Researcher: A loop tryptophan marks this site on a bacterial acyltransferase, and the binder is an antibody Fv.

Target: MAIYGIGAYYQTDVSQDFINNNLVGTGWSINDAPEIHAYIRTLKVGDIVYIKSYSPSSPDIIVKGIGIIRDHIIISNSYVTCGRNVIWKNTEEIRVQKPSEKNNVRANTLYEEFHPDVQKFILNNI

Starting design: VH: QVQLVQSGAEVKKPGASVKVSCKAFGYTFTLYLIHWVRQAPGQGLEWVGWINSKNGETRYAQKFQGRVTMTRDTSISTAYMELSRLRSDDTAVYYCARTHIYSPVGMDSWGQGTMVTVSS VL: DIQMTQSPSSVSASVGDRVTIACQASQYDEGYFNWYQQRPGKAPQLLIYKASSLHSGVPSRFSGSGSGTDFTLTINSLQPEDFATYYCQQSGRDSYTFGGGTKLEIK

Computed backbone of the complex, before any changes:
Amino acid sequence: MAIYGIGAYYQTDVSQDFINNNLVGTGWSINDAPEIHAYIRTLKVGDIVYIKSYSPSSPDIIVKGIGIIRDHIIISNSYVTCGRNVIWKNTEEIRVQKPSEKNNVRANTLYEEFHPDVQKFILNNI
Amino acid sequence: QVQLVQSGAEVKKPGASVKVSCKAFGYTFTLYLIHWVRQAPGQGLEWVGWINSKNGETRYAQKFQGRVTMTRDTSISTAYMELSRLRSDDTAVYYCARTHIYSPVGMDSWGQGTMVTVSS
Amino acid sequence: DIQMTQSPSSVSASVGDRVTIACQASQYDEGYFNWYQQRPGKAPQLLIYKASSLHSGVPSRFSGSGSGTDFTLTINSLQPEDFATYYCQQSGRDSYTFGGGTKLEIK
Repeated sequence: MAIYGIGAYYQTDVSQDFINNNLVGTGWSINDAPEIHAYIRTLKVGDIVYIKSYSPSSPDIIVKGIGIIRDHIIISNSYVTCGRNVIWKNTEEIRVQKPSEKNNVRANTLYEEFHPDVQKFILNNI
Repeated sequence: QVQLVQSGAEVKKPGASVKVSCKAFGYTFTLYLIHWVRQAPGQGLEWVGWINSKNGETRYAQKFQGRVTMTRDTSISTAYMELSRLRSDDTAVYYCARTHIYSPVGMDSWGQGTMVTVSS
Repeated sequence: DIQMTQSPSSVSASVGDRVTIACQASQYDEGYFNWYQQRPGKAPQLLIYKASSLHSGVPSRFSGSGSGTDFTLTINSLQPEDFATYYCQQSGRDSYTFGGGTKLEIK
């Protein structure tokens, strides 16, 4: 079991669409974002995913949802070209202070969460 | 065939308002943002703002905050931009353009433009 | 606020030439970087999105490159229909900023 952060803010915040449709994923084509497609396909059932967001007025990571990967099915629909079904466990917007050594939250669409403070926060709020 | 069709040219006096329409054809309107971009004669492109066709959220360039209002009517797949308290330097061609909310590949379709002339 | 510095403001070139247009963002904002072509009297058209991806139907003589704050558009083997003004654009979280444009004229 691993914990992943996924972005849902491109030109606008689509996190509510992910929550309402019980999914996470990317809207980019495989040609435009092959690494993200590969990453999504490798997520395992029971892995934890959290929706991360940027806050320009705060050094915090904004968490918009915490859920688990429901099944092995790869979905493609009007919201995502490649996505996974999610069981949402906490959809309250909550904040965790971004650790000083973690600089990639804004830049990355999908990453495995290795920072122990963020992992503990996510696990305490699922 | 994706198409954005805008309302016709407008001539206005300073202090008036103008409302330009942009009707969408050939795609699912609620999957896109509609942007408004203007171009004064002989000048470059200037972003005015966008409206989210699905939920009605708007974002305006700071220069236009307080003077612009963007709306849409999903039943007729139409976006609107209203600019108030017009002045001569608002004279421009106003374009609408779309970006996909979930796959933002840039402004991939543009309206034909609407000339707005503000003269005393 | 992000400013886009586009250079040159105009360029004269002959059919068959290679033309390079540069654009620099005042800061990196993790947004997307696009190029547009505008022929005289027409609406702009998307050429390149995400710095280097060609939009559907765009000839392969167009290419984009760059990352961070520095981006280029290259036209290999210039054709008569490439006479136009070219705009770079950064689509950030809170702003959509166009460069000042580069007018490409026949020599």

Modeller: Every structure and binding outcome here is predicted, and none is measured. H: and L: mark the binder's heavy and light chains, each numbered sequentially; unprefixed residues are the target's.

Researcher: How would L:Y32R and L:Y96S change engagement?

Modeller: Predicted engagement strengthens, making this the running best. In CDR-L1, L:Arg32 trades ring packing against Tyr10 and Trp28 for a hydrogen bond to the Tyr10 backbone. Gln11 loses its bonds to L:Tyr96 and H:Thr99 but gains one from L:Ser91. Either substitution could be responsible.

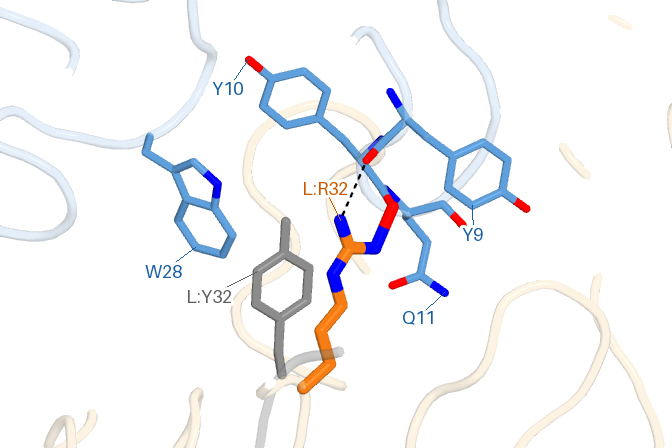
L:Y32R near Tyr10 and Trp28, with the old side chain gray, the new orange and target residues blue. Dashes in these pictures mark polar contacts in a single prediction; a bond that most other predictions lack is treated as absent in the text.

Researcher: Does adding H:N52D, H:I101H, H:Y102W and L:S53L gain or lose affinity?

Modeller: Predicted affinity falls sharply, with no reliable pose. In the running best's CDR-H3, H:Tyr102 lies against Val14 and Tyr79 and hydrogen-bonds to Asp17. Tryptophan may fit poorly there, though its effect isn't isolated.

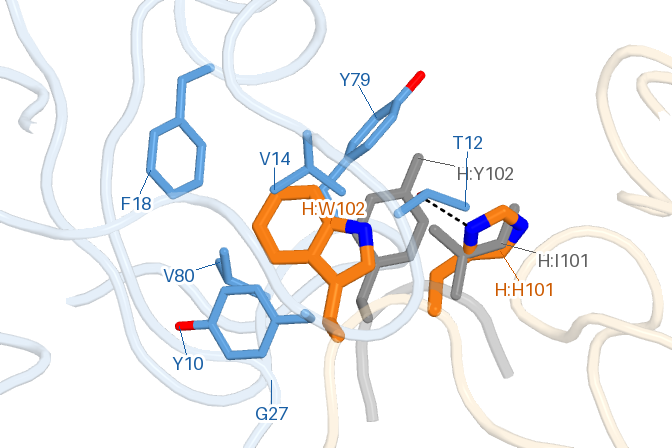
H:Y102W and H:I101H near Val14 and Tyr79.

Researcher: Would H:L33H, H:I101V, H:Y102V and H:P104E leave binding unaffected?

Modeller: No, modelled binding drops steeply, and placement is uncertain. H:Pro104 normally nestles against Tyr10, Gln11 and Trp28, a largely aromatic patch that probably suits a rigid nonpolar ring better than charged glutamate.

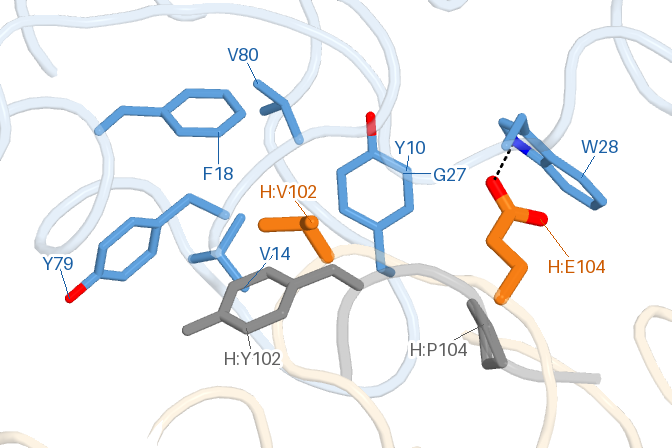
H:Y102V and H:P104E near Tyr10, Val14 and Trp28.

Researcher: What do H:I101V, H:Y102F and L:R32N do to engagement?

Modeller: They greatly weaken it in the prediction, leaving no dependable pose. Phenylalanine lacks a hydroxyl to offer Asp17, and asparagine may be too short to reach the Tyr10 backbone.

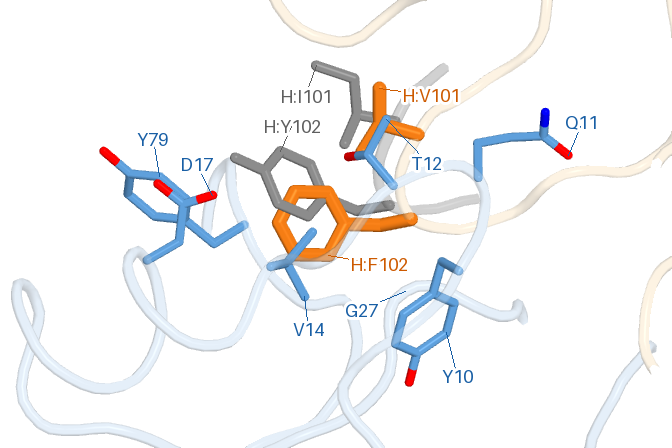
H:Y102F and H:I101V near Gln11, Asp17 and Tyr79.

Researcher: Tell me whether H:L31T, H:K54N and L:K50W gain or lose affinity.

Modeller: They lose predicted affinity. H:Thr31 still meets Ser78, but replacing H:Lys54 in CDR-H2 removes a salt bridge to Asp17 and a hydrogen bond to Tyr79. L:Trp50 keeps the Trp28 contact without bonding to the Asp32 backbone, and L:Glu30's salt bridge to Arg106 disappears. These polar losses plausibly explain the decline.

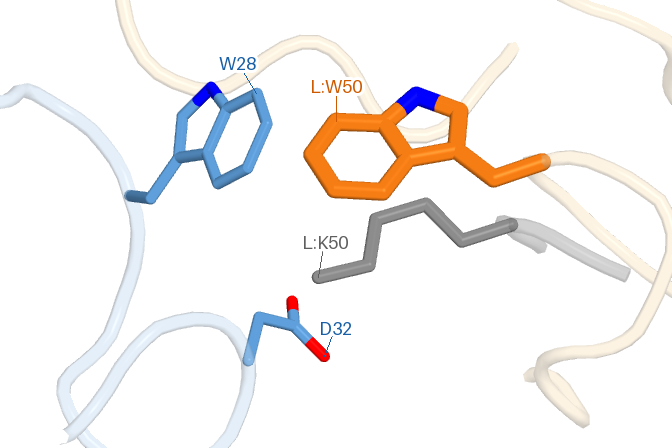
L:K50W beside Trp28 and Asp32.

Researcher: Is binding unchanged by H:W50R, H:I101V, H:Y102F and L:R32F?

Modeller: No, computed binding is far weaker. H:Arg50 bonds to the Gln11 backbone, while H:Val101 loses the backbone bond there and rests against Thr12 and Val14. H:Phe102 gains Phe18 and Gly27 contacts but loses the Asp17 hydrogen bond, and L:Phe32 swaps the Tyr10 bond for Trp28 packing. The new contacts apparently cannot replace the old.

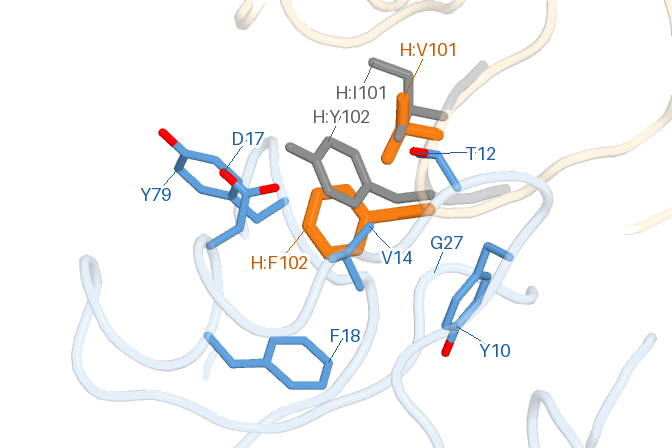
H:Y102F and H:I101V near Val14, Asp17 and Phe18.

Researcher: How would H:I101F, L:E30D and L:R93L alter engagement?

Modeller: Expected engagement weakens greatly, without a trustworthy pose. The original residues contact Gln11, Arg106 and Tyr9, respectively. A bulky H:Phe101 might disturb the backbone pairing with Gln11, but the cause is unresolved.

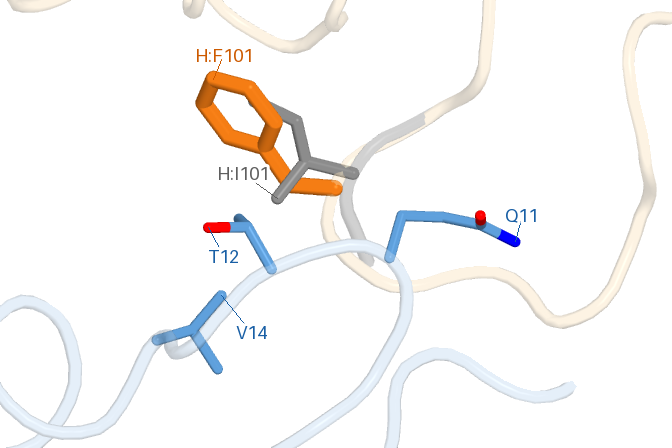
H:I101F near Gln11, Thr12 and Val14.

Researcher: Does affinity rise or fall with H:Y102N and L:R93S?

Modeller: It is predicted to fall a long way, and no clear pose emerges. Both side chains shrink, probably sacrificing the heavy chain's packing against Val14 and Tyr79 and the light chain's against Tyr9.

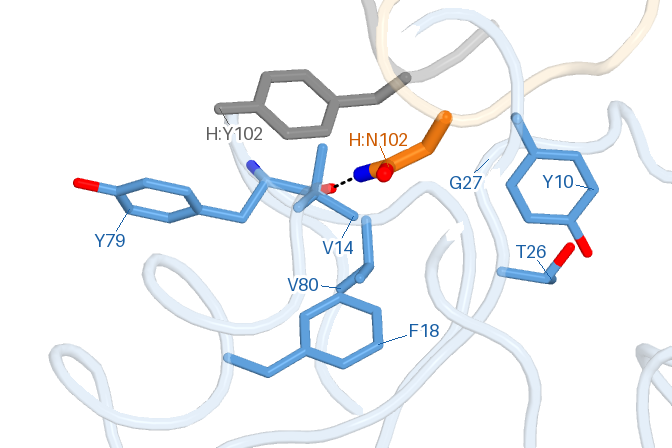
H:Y102N near Val14, Phe18 and Tyr79.

Researcher: Would binding hold steady with H:L33H, H:K54Y, H:I101W and H:S103Y?

Modeller: No, predicted binding drops heavily, and the new contacts are uncertain. H:Tyr54 has no charge to pair with Asp17. Two large rings may also crowd CDR-H3, where little H:Ser103 otherwise bonds to the Gly27 backbone.

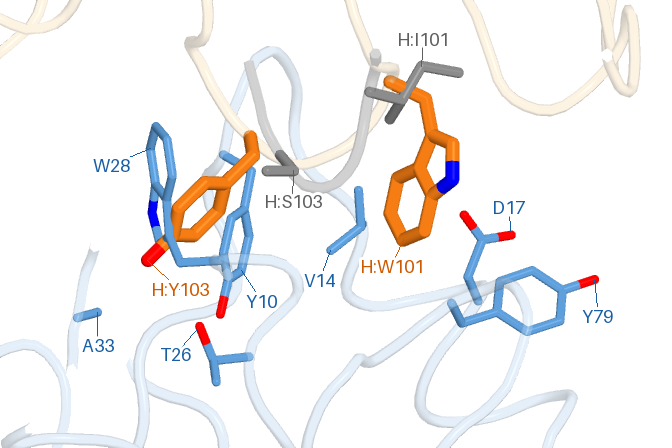
H:S103Y and H:I101W laid onto the earlier design's pose, near Tyr10, Val14 and Trp28.

Researcher: How does engagement respond to H:L33P, H:W50P and H:K54N?

Modeller: It is modelled as far weaker, with no settled pose. Prolines could distort the strands facing Gln11 and Thr12, and asparagine cannot form the Asp17 salt bridge. The first round's design remains the running best.

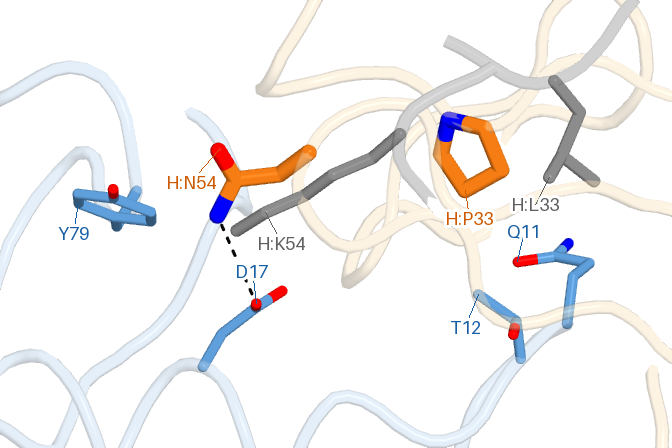
H:K54N and H:L33P near Gln11, Thr12 and Asp17.

Researcher: Do H:S53G, H:H100N and H:V105Y gain or lose affinity?

Modeller: They gain predicted affinity and join the running best. Where valine meets only Trp28, H:Tyr105 also reaches Asp32 and hydrogen-bonds to it and Ser29. That longer, polar reach may help, though it isn't tested alone. H:Gly53 makes no lasting contact, and H:Asn100 only grazes Gln11.

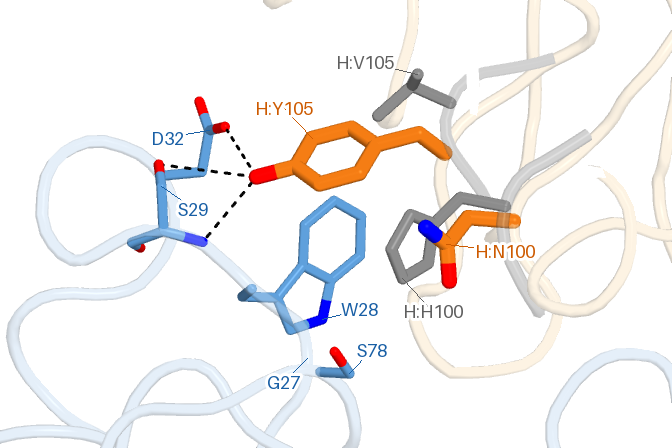
H:V105Y and H:H100N near Trp28, Ser29 and Asp32.

Researcher: Is it true that H:S103A and H:Y105I leave binding unaffected?

Modeller: No, computed binding falls sharply. H:Ala103 shifts from Gly27 to Trp28, while nonpolar H:Ile105 keeps Trp28 but loses Ser29 and Asp32. The lost bonds may contribute, but so may altered seating of the loop.

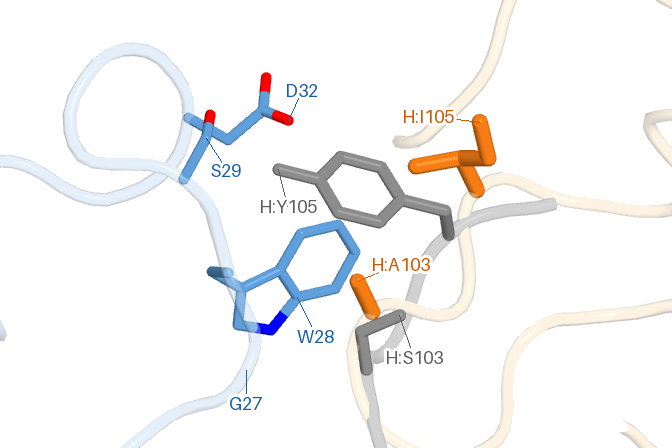
H:Y105I and H:S103A near Gly27, Trp28 and Asp32.

Researcher: How would H:L33F and L:R32F change engagement?

Modeller: Predicted engagement is much weaker. In CDR-H1, H:Phe33 touches Thr12 as well as Gln11, but L:Phe32 only brushes Tyr10 and Trp28. Its ring cannot donate arginine's hydrogen bond to the Tyr10 backbone, a plausible cost.

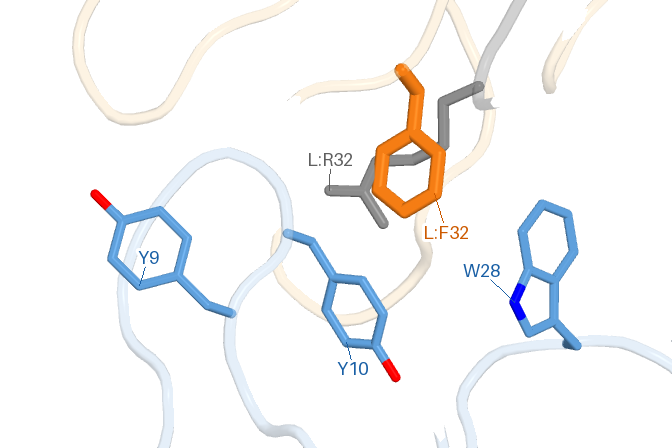
L:R32F near Tyr9, Tyr10 and Trp28.

Researcher: Is affinity gained or lost with H:S103T, L:D29N and L:G92S?

Modeller: Lost, in the prediction. H:Thr103 keeps Gly27 and adds a backbone hydrogen bond to Gln11, while L:Ser92 makes no stable contact. Neutral L:Asn29 gives up a salt bridge to Arg106, which may outweigh that addition.

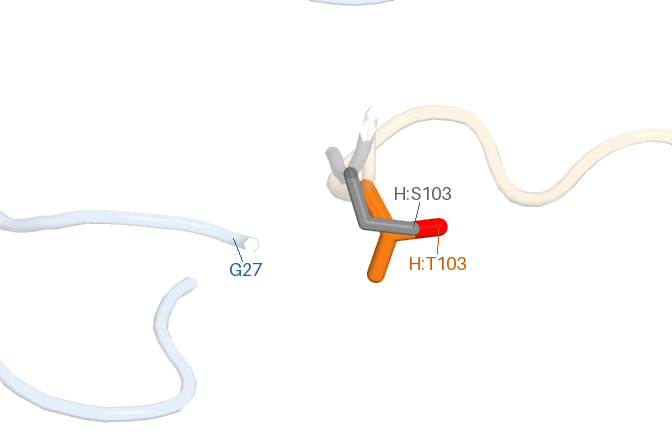
H:S103T beside Gly27.

Researcher: Would H:L33V, H:Y105S, L:E30D and L:R93Y leave binding as it is?

Modeller: No, predicted binding rises, and this becomes the running best. L:Asp30 forms a salt bridge with Arg106, where glutamate only packs. H:Val33 keeps Gln11, and H:Ile101 regains its backbone bond there. In CDR-L3, L:Tyr93 retains Tyr9 but loses bonds to Ser53 and Tyr54. H:Ser105 drops the Ser29 and Asp32 bonds, so those seem dispensable in this combination.

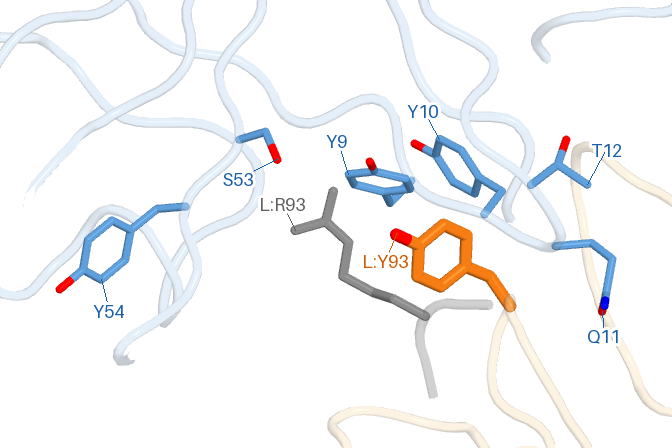
L:R93Y near Tyr9, Ser53 and Tyr54.

Researcher: What happens to engagement with H:L31D, H:S103F, L:D30E and L:R32K?

Modeller: Modelled engagement weakens greatly. H:Phe103 spreads onto Ser78 through Thr81, but H:Ile101's bond and H:Pro104's packing with Gln11 vanish, suggesting a displaced loop. H:Asp31 loses Ser78 and L:Glu30 loses the Arg106 salt bridge, although L:Lys32 preserves the Tyr10 bond.

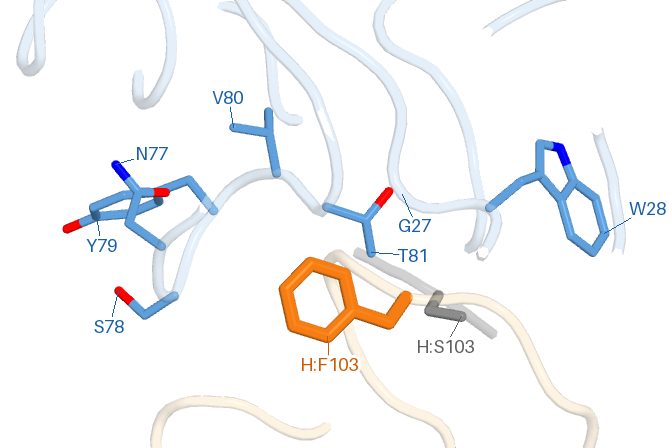
H:S103F near Gly27, Ser78, Tyr79 and Thr81.

Researcher: Which design is best overall?

Modeller: The one carrying H:L33V, H:S53G, H:H100N, H:V105S, L:E30D, L:Y32R, L:R93Y and L:Y96S. It is predicted to bind far better than the start, with a confidently modelled interface.

Final design: VH: QVQLVQSGAEVKKPGASVKVSCKAFGYTFTLYVIHWVRQAPGQGLEWVGWINGKNGETRYAQKFQGRVTMTRDTSISTAYMELSRLRSDDTAVYYCARTNIYSPSGMDSWGQGTMVTVSS VL: DIQMTQSPSSVSASVGDRVTIACQASQYDDGRFNWYQQRPGKAPQLLIYKASSLHSGVPSRFSGSGSGTDFTLTINSLQPEDFATYYCQQSGYDSSTFGGGTKLEIK

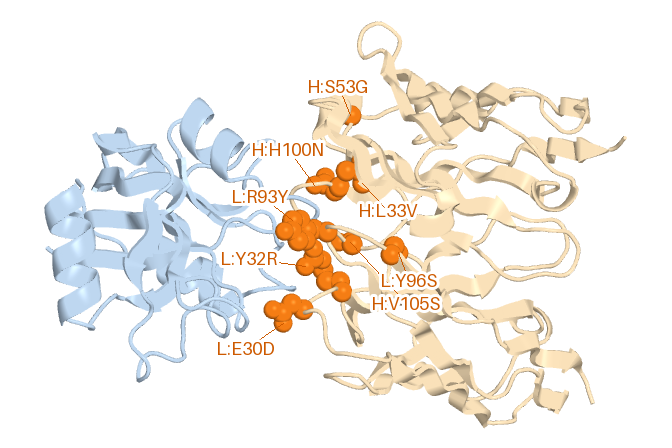
The final complex, with the target pale blue, the binder pale orange and side chains that differ from the start as orange spheres.

Researcher: What does this target want from a binder?

Modeller: The predictions favor a CDR-H3 with H:Ile101 pairing backbones with Gln11, H:Tyr102 offering a ring to Val14 and Tyr79 and a hydroxyl to Asp17, a small H:Ser103, and H:Pro104 against Tyr10 and Trp28.

Around it, they favor complementary charges, with H:Lys54 facing Asp17 and acidic CDR-L1 residues facing Arg106. Long hydrogen-bond donors, L:Arg32 and L:Lys50, reach the Tyr10 and Asp32 backbones. A modest aliphatic residue such as H:Val33 suits Gln11, while L:Tyr49 meets Asp32 and L:Tyr93 covers Tyr9.

Because the substitutions come in groups, each preference is an inference. Still, the predictions argue against bulky rings replacing H:Ile101 or H:Ser103, prolines in the supporting strands, neutralizing the salt bridges, and trading the Asp17 or Tyr10 hydrogen bonds for extra packing.